Design review of an antibody Fv against a bacterial glutaredoxin family protein

The target was a bacterial glutaredoxin family protein, with this sequence: MANFTRVEGKDKGRIELYAISTCVWCKKARNLLDERGVEYFYIYVDLLESEENSKIKEDIKKWNPLCSFPTLIFDGERCVVGFDEGKILKELG

The starting Fv, numbered sequentially along its heavy (H:) and light (L:) chains, was: VH: EVKLEESGGGLVQPGGSMKLSCAASGFNFKFHPMDWVRQSPEKGLEWVAEIEPKARNYAIHYAESVKGRFTVSRDDSKSSVYLQMNSLRAEDTGIYYCSGVQLAYWGQGTLVTVSA VL: QVVLTQSPGIMSASPGEKVTITCSASSSVYNVYWFQQKPGTSPKLWIYSTSQLVSGVPARFRGSGSGTSYSLTISRMEAEDAATYYCQQEYNDIITFGGGTKLEIK

Predicted complex (target, then binder):
């Protein structure tokens, strides 16, 4: 359905990043994951076509009712809202 | 629509006990840490406790001021979080809020008055 | 634990004035969050991750800072902005709030 981009790295579980392509905090989130060398999947919601954008925002709202960016989902069961370096590092172990 | 509703507050004597409840809806409750925060005129907002989701083994963190006296718990099947307060002191008086989604959403609060 | 010191404790501003509220941390933190509270209501998350406005917060609000020094700025005070503002942070699983800044309209 939605096309996440995979970034190769160490398997620390499934890490999904919902982002906006022009968002500074989303760039910081990617930089942190890249520095840690972990595998993750990301999608730029603003680059999706209208129908797909609406559908993915509904999914985000079940995790993060603010529908703010970045939103990170760990193993399909834990959510970090915004660029929270401390919480993200905690999830990466 | 996110909803958080606290209940169980009231008047209690020093040294007494009280249990607060918070019912949540409108988000994936079982995947989020849940927090208790209290407010008094003297201290303003003061974080009390957090209980993490099952995926984090329900890890619990307490403010030093309540450690050993308060116990936080959750029931994911009921989308509820609880605060058991023991050995209550006058300085525990305040409005107790339940909060979720990294403190983005707050209930209306429940008043706890600890007075002789 | 990290102590957040807000300044000033109380201030007044006329409509149209620029307002700056500061939040100083006793040691370096990752981010500061800001809450707005009006009498008789619960705190509302206003600014998250230091500088990101919650949807619906007027564009006249700005958050900034890093390390130990953070601020909330209102470019042009409006009557509806009168409230108490709290900063908040989390470090090593411990959450602390600033003492609050009561902002009044002149």
């Amino acid at each position: 359905m939605a096309n996440f981009t995979r970034v190769e790295g160490k398997d620390k579980g499934r890490i999904e990043l919902y982002a906006i392509s022009t968002c500074v905090w989303c760039k910081k989130a990617r930089n942190l994951l890249d520095e840690r060398g972990v595998e993750y999947f990301y999608i730029y919601v603003d680059l999706l076509e209208s129908e797909e954008n609406s559908k993915i925002k509904e999914d985000i709202k079940k995790w993060n009712p603010l529908c703010s960016f970045p939103t990170l989902i760990f193993d399909g069961e834990r959510c970090v809202v915004g660029f929270d370096e401390g919480k993200i590092l905690k999830e990466l172990g | 629509e996110v909803k958080l509703e606290e209940s169980g507050g009231g008047l209690v004597q020093p040294g007494g006990s009280m249990k607060l409840s918070c019912a949540a809806s409108g988000f994936n409750f079982k995947f989020h840490p849940m927090d208790w925060v209290r407010q008094s005129p003297e201290k303003g907002l003061e974080w009390v406790a957090e209980i993490e989701p099952k995926a984090r083994n329900y890890a619990i963190h307490y403010a030093e001021s309540v450690k050993g006296r308060f116990t936080v718990s959750r029931d994911d099947s009921k989308s509820s979080v609880y605060l058991q307060m023991n050995s209550l002191r006058a300085e525990d008086t305040g409005i107790y809020y339940c909060s979720g989604v990294q403190l983005a959403y707050w209930g209306q609060g429940t008043l706890v008055t600890v007075s002789a | 634990q990290v102590v957040l010191t807000q300044s000033p404790g109380i201030m007044s501003a006329s409509p149209g004035e620029k307002v700056t509220i500061t939040c100083s941390a006793s040691s370096s933190v990752y981010n500061v969050y800001w809450f707005q509270q009006k009498p008789g209501t619960s705190p509302k998350l206003w600014i998250y991750s230091t500088s990101q406005l919650v949807s619906g917060v007027p564009a006249r609000f700005r958050g900034s800072g890093s390390g130990t020094s953070y601020s909330l700025t209102i470019s042009r005070m409006e009557a509806e902005d009168a409230a108490t503002y709290y900063c908040q942070q989390e470090y090593n699983d411990i959450i602390t709030f600033g003492g609050g800044t009561k902002l009044e309209i002149k």

All structures and effects on binding described here came from computational prediction, not from laboratory measurement.

The first mutant carried L:Y33S in CDR-L1, where the tyrosine had formed a hydrogen bond with D84 in a target loop. The change left predicted binding about the same. The much shorter serine made no steady contact with the target, but L:N31 took up a hydrogen bond to D84, and L:Y30 gained packing against target L89. A neighbour thus seems to have made up for the missing tyrosine, so this result did not show that D84 could go without a partner. The starting design remained the running best.

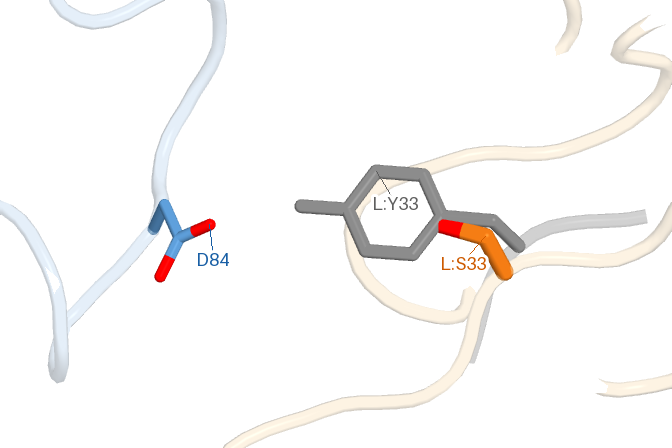
L:Y33S beside target D84, with the old side chain in gray, the new one in orange and target residues in blue. The close-ups each come from a single predicted structure, whose polar contacts are dashed; a bond that most other predictions lack is treated as absent in the text.

H:G26Y put a large aromatic side chain on a CDR-H1 glycine that had only grazed target P65. It rendered the binder neither noticeably more nor less potent in the prediction. The tyrosine found no lasting partner, and the adjacent H:F27 lost its packing on P65. The position probably lay too far out on the rim for added bulk to become useful contact, and the change was not kept.

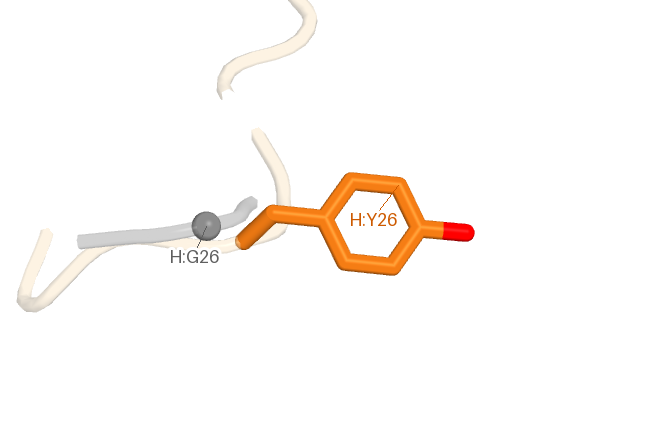
H:G26Y, with no target residue near enough to be drawn.

Next, H:F31R and L:Y48S were examined together. H:F31, in CDR-H1, had rested against target W63 and E77. L:Y48, in the framework just before CDR-L2, had packed against target S68 and G82 and formed a hydrogen bond with S68. Predicted binding was greatly enhanced by the pair. The arginine retained the packing on W63 and E77 and added hydrogen bonds to the backbone of target G76 and E77, while the serine had no steady target contact. Elsewhere, H:N28 lost its packing and hydrogen bonds with target K62, L:Y30 picked up target L89, and L:E90 came close to the like charge of target D84.

Arginine plausibly suited a site with a tryptophan beside a glutamate, since its long stem can pack while its charged tip donates hydrogen bonds. Removing the tyrosine may also have let the light chain settle differently. Neither change was tried alone, so the gain belonged to the pair. Both were carried forward in the new running best.

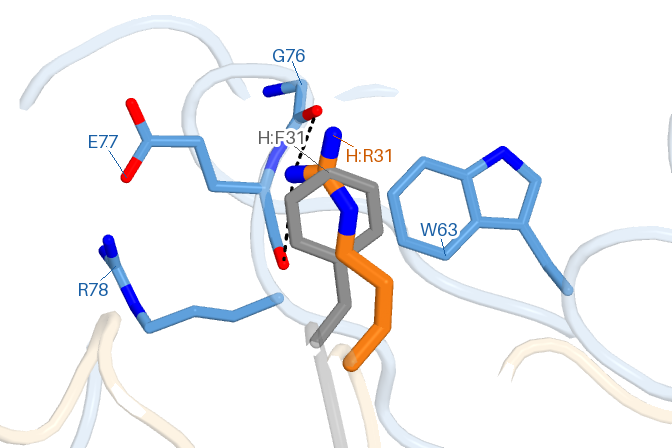
H:F31R among target W63, G76, E77 and R78.

H:R56Q removed a positive charge from CDR-H2. In the running best, this arginine formed a salt bridge with target E91 and packed against target R78, which put like charges close together. Carrying H:R56Q, the binder was essentially unchanged in predicted binding relative to the running best. Glutamine still packed on R78 and made a hydrogen bond to E91. Giving up the salt bridge may have been balanced by relief of the repulsion from R78. The arginine was retained.

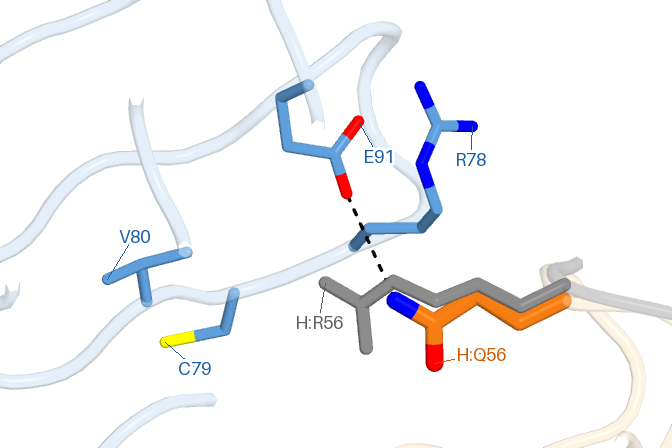
H:R56Q with target R78, C79, V80 and E91.

H:R56D reversed the charge of the same arginine, between target R78 and E91. With it in place, predicted binding fell sharply. The aspartate formed a salt bridge with R78, and H:A104 gained contact with target L66, but the packing on R78 was gone and the new negative charge sat near E91. Taken with the glutamine result, this suggested that the site needed a side chain long enough to lie along R78 and able to donate a hydrogen bond to E91. A new salt bridge was evidently no substitute, and the change was dropped.

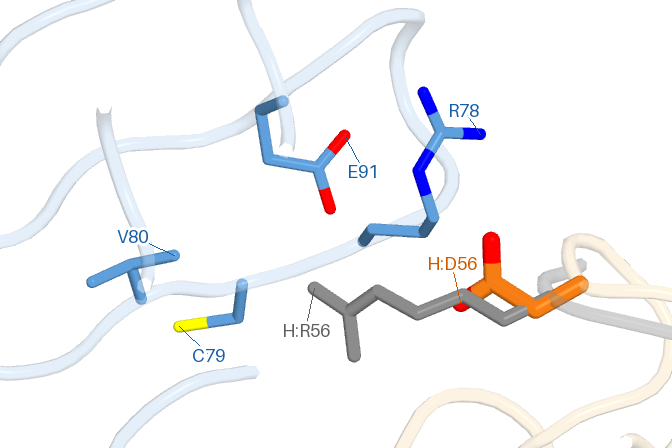
H:R56D with target R78, C79, V80 and E91.

H:A55S added a hydroxyl to the neighbouring CDR-H2 alanine, which had packed against R78 on a target strand. Upon this change, the complex was predicted to form far more readily. The serine packed against both target E77 and R78 and made a hydrogen bond with R78. It probably supplied a polar partner for this charged stretch of strand while taking up little more room than alanine. The mutant became the running best.

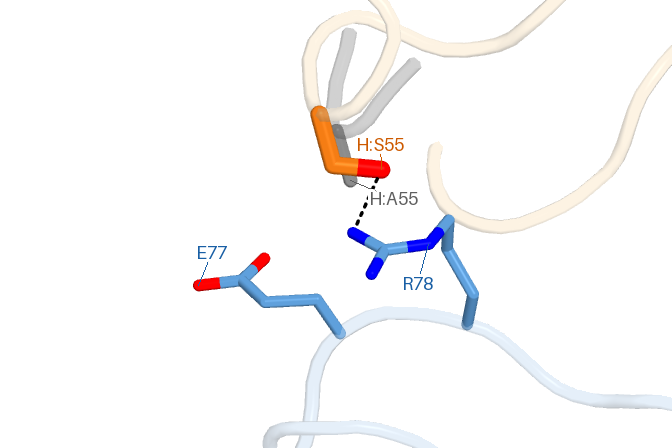
H:A55S next to target E77 and R78.

L:S49F replaced a CDR-L2 serine that had made a hydrogen bond to the backbone of target F83. The change greatly weakened predicted binding. The phenylalanine packed against target G82 and F83 but could not supply the serine's hydrogen bond, and on the other chain H:S55 lost its bond to target R78. That distant loss hinted that the ring had shifted the whole Fv on the target. The serine stayed.

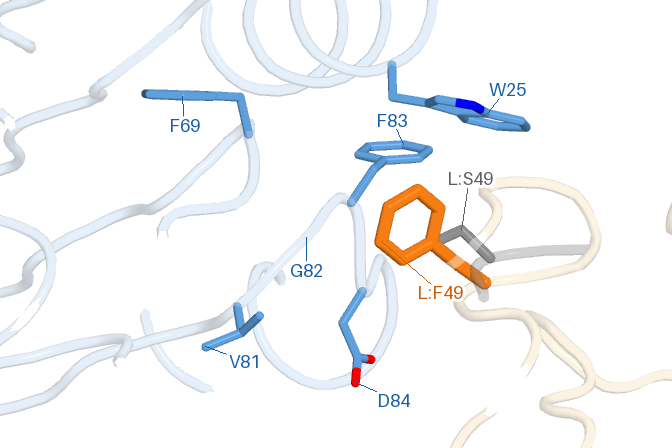
L:S49F among target W25, F69, V81, G82, F83 and D84.

L:Q52D, also in CDR-L2, altered a glutamine that had lain against target W25 and formed a hydrogen bond with the backbone of target F69. It rendered the binder less potent in the prediction. Aspartate kept contact with W25 but lost the backbone bond. It is shorter than glutamine and lacks the amide's donor group, either of which could explain the loss. The change was not kept.

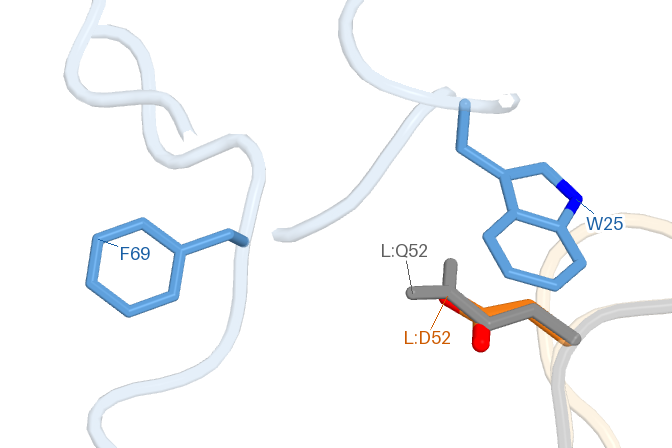
L:Q52D beside target W25 and F69.

Here H:S55N was examined, replacing the serine that packed on target E77 and R78 and made a hydrogen bond with R78. Predicted binding was greatly diminished by it. Asparagine still packed against both residues, but its hydrogen bond went to the backbone of E77 instead, and H:Q102 in CDR-H3 lost its packing on target V80. Polarity alone was apparently not enough, and the larger amide may have disturbed the fit along the strand. The running best kept its serine.

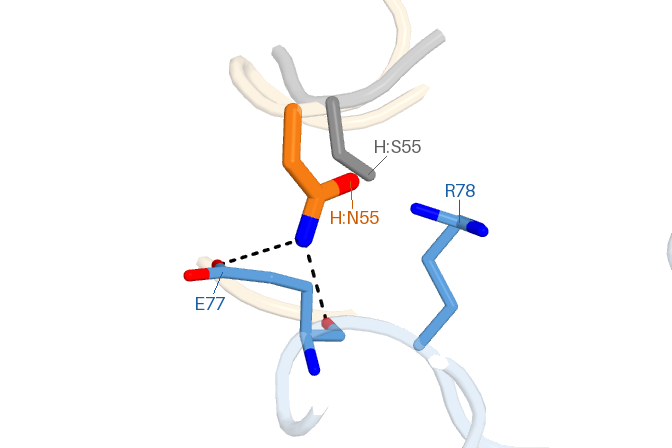
H:S55N next to target E77 and R78.

The next mutant combined H:R31N with L:Y30N. In the running best, H:R31 packed against target W63 and E77 and formed a salt bridge with E77, while L:Y30 in CDR-L1 covered E85, G86 and L89 on a target helix. With both changes, the binder was impaired in predicted binding relative to the running best. H:N31 kept the packing but made a hydrogen bond to the E77 backbone in place of the salt bridge, and L:N30 reached only G86. H:N28 regained packing and a backbone hydrogen bond with target K62, and L:Q52 bonded to the backbone of target F83, without making up the difference. The lost charge pairing, the reduced cover of the helix, or both could have been responsible. Neither change was carried forward.

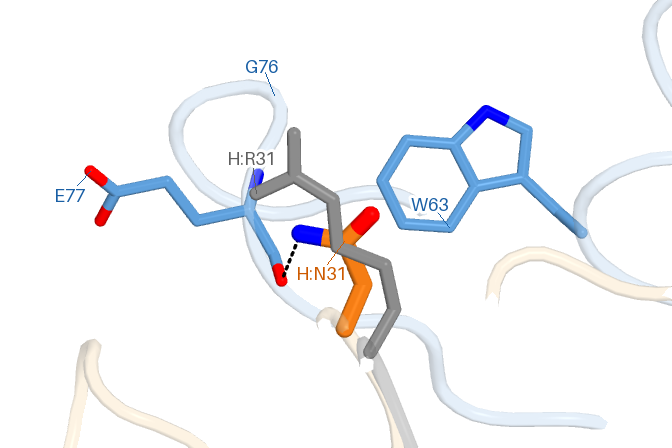
H:R31N with target W63, G76 and E77.

H:Y105F removed the hydroxyl from a CDR-H3 tyrosine that had packed against P65 and L66 in a target loop. With H:Y105F in place, predicted binding rose. Phenylalanine made the same packing contacts, and L:N31 gained a hydrogen bond to the backbone of target E85. The hydroxyl had shown no bond to the target, so a plain ring may have been a better match for the nonpolar proline and leucine, although the local contacts did not settle the reason. This mutant became the running best.

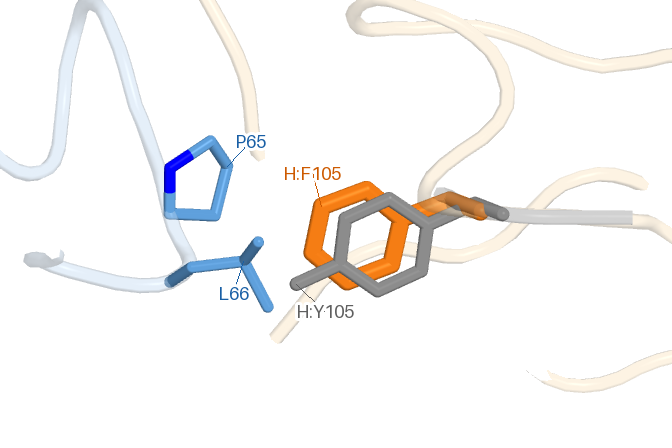
H:Y105F against target P65 and L66.

H:S55Y placed an aromatic ring where the CDR-H2 serine had touched target E77 and R78 and bonded to R78. Upon this change, the complex was predicted to form far less readily. The model could not place the mutant on the target with confidence, so its contacts could not be interpreted. Crowding was a reasonable guess, given that alanine had been tolerated, serine had done better and asparagine much worse. The change was discarded.

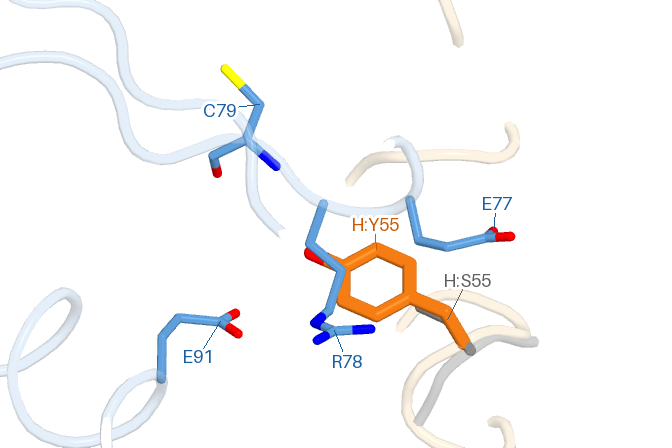
H:S55Y laid onto the earlier design's pose, with target E77, R78, C79 and E91.

L:Y30F took the hydroxyl off the CDR-L1 tyrosine lying across target E85, G86 and L89. The change left predicted binding roughly where it was. Phenylalanine covered the same residues, although L:N31 lost its hydrogen bond to the E85 backbone. The ring appeared to do the packing here, with the hydroxyl mattering little either way. The tyrosine remained in the running best.

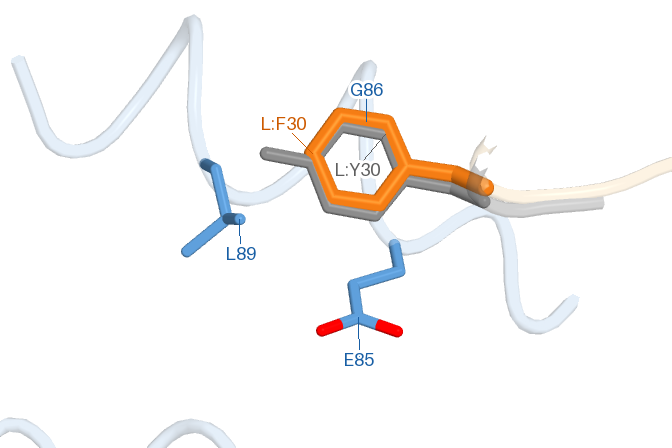
L:Y30F over target E85, G86 and L89.

H:F27L exchanged a CDR-H1 phenylalanine, which had packed on target P65, for a smaller hydrophobic residue. It made the binder no more and no less potent to any clear degree in the prediction. Leucine only brushed P65. This contact probably contributed little, perhaps because H:V2, H:V101 and H:F105 also packed around the proline. The change was not adopted.

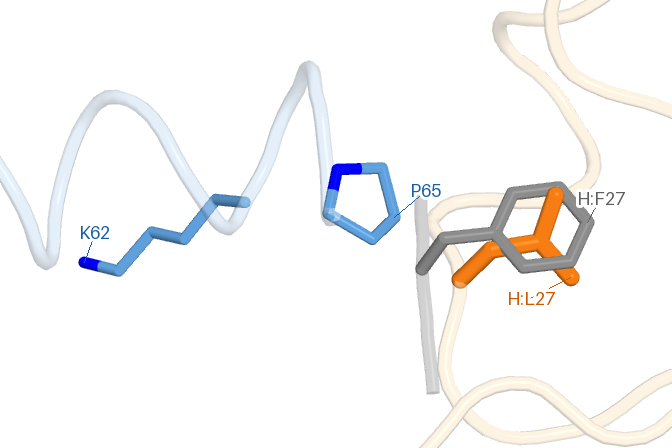
H:F27L near target K62 and P65.

L:D93I was then examined in CDR-L3, where the aspartate had formed a salt bridge with K90 on a target helix. Predicted binding was strongly diminished by it. Isoleucine hardly reached K90, and the hydrogen bond from L:N31 moved from the backbone of target E85 to that of F83. The likely cost was the lost charge pairing, which a nonpolar side chain could not replace even though H:E52 also served that lysine. The aspartate was kept.

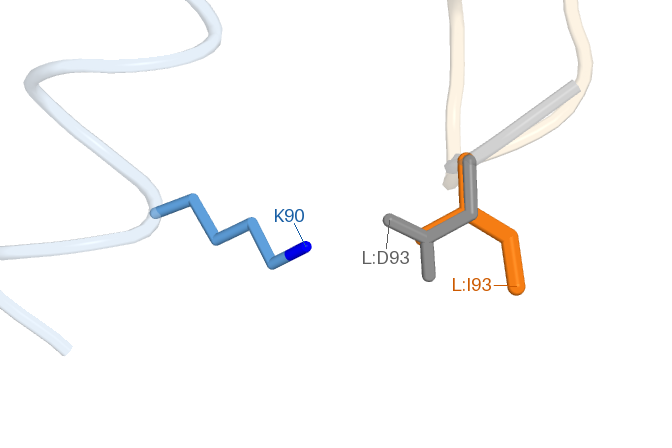
L:D93I beside target K90.

L:S49D and L:S51P changed CDR-L2 together. L:S49 had formed a hydrogen bond with the backbone of target F83, and L:S51 one with target W25. Carrying both changes, the binder was predicted to bind less well than the running best. The aspartate only skimmed W25, the proline packed against it, and neither retained the old hydrogen bond. L:T50 gained packing on W25, but L:Q52 lost both its contact with W25 and its bond to the backbone of target F69. The loop seemed to have been rearranged, perhaps by the proline's rigidity or the added charge, but the two effects could not be separated. Neither change was kept.

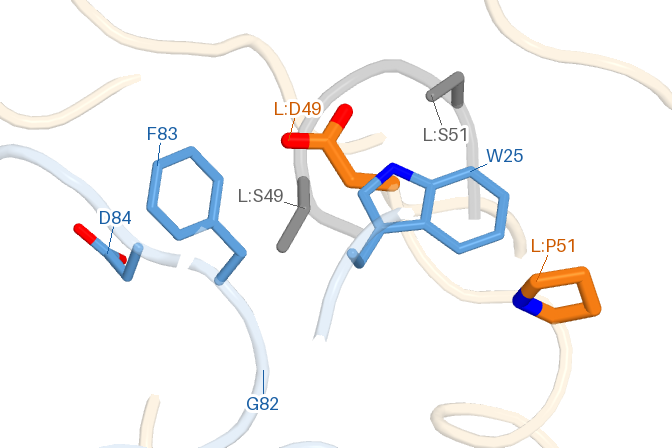
L:S49D and L:S51P with target W25, G82, F83 and D84.

The best design overall was the mutant that added H:Y105F to the earlier H:F31R, L:Y48S and H:A55S. It was predicted to bind far better than the starting design, and its interface was modelled with confidence.

Its sequence was: VH: EVKLEESGGGLVQPGGSMKLSCAASGFNFKRHPMDWVRQSPEKGLEWVAEIEPKSRNYAIHYAESVKGRFTVSRDDSKSSVYLQMNSLRAEDTGIYYCSGVQLAFWGQGTLVTVSA VL: QVVLTQSPGIMSASPGEKVTITCSASSSVYNVYWFQQKPGTSPKLWISSTSQLVSGVPARFRGSGSGTSYSLTISRMEAEDAATYYCQQEYNDIITFGGGTKLEIK

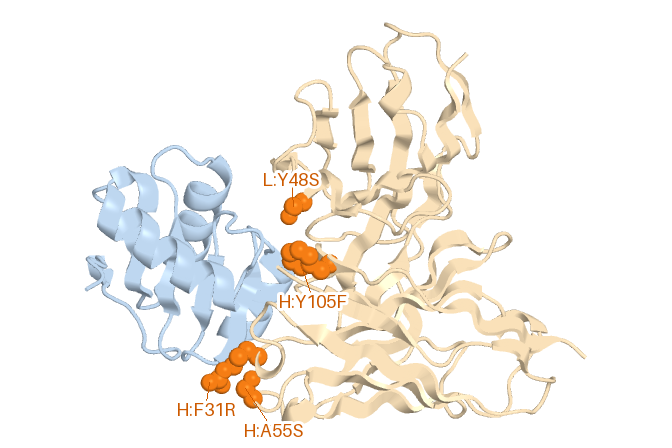
The whole final complex, with the target in pale blue, the binder in pale orange and the side chains that differ from the start as orange spheres.

For the heavy chain, the predictions favored a close polar fit against target E77 and R78. H:55 did best as serine, small and able to bond to R78, while asparagine and tyrosine were heavily penalized. H:56 accepted arginine or glutamine reaching target E91, but not aspartate. Arginine at H:31 matched target W63 and E77, though its benefit was seen only together with serine at L:48. Target P65 and L66 favored phenylalanine over tyrosine at H:105, whereas adding bulk at H:26 or trimming it at H:27 made little difference.

For the light chain, the predictions favored an acidic residue at L:93 facing target K90, and the CDR-L2 hydrogen bonds from serine at L:49 to the target F83 backbone and from glutamine at L:52 to the target F69 backbone. Either tyrosine or phenylalanine served at L:30 over the target helix, and L:33 tolerated serine when a neighbour took over target D84. The changes to avoid were bulk at H:55 or L:49, aspartate at H:56 or L:52, the aspartate and proline pair at L:49 and L:51, the asparagine pair at H:31 and L:30, and a nonpolar residue at L:93.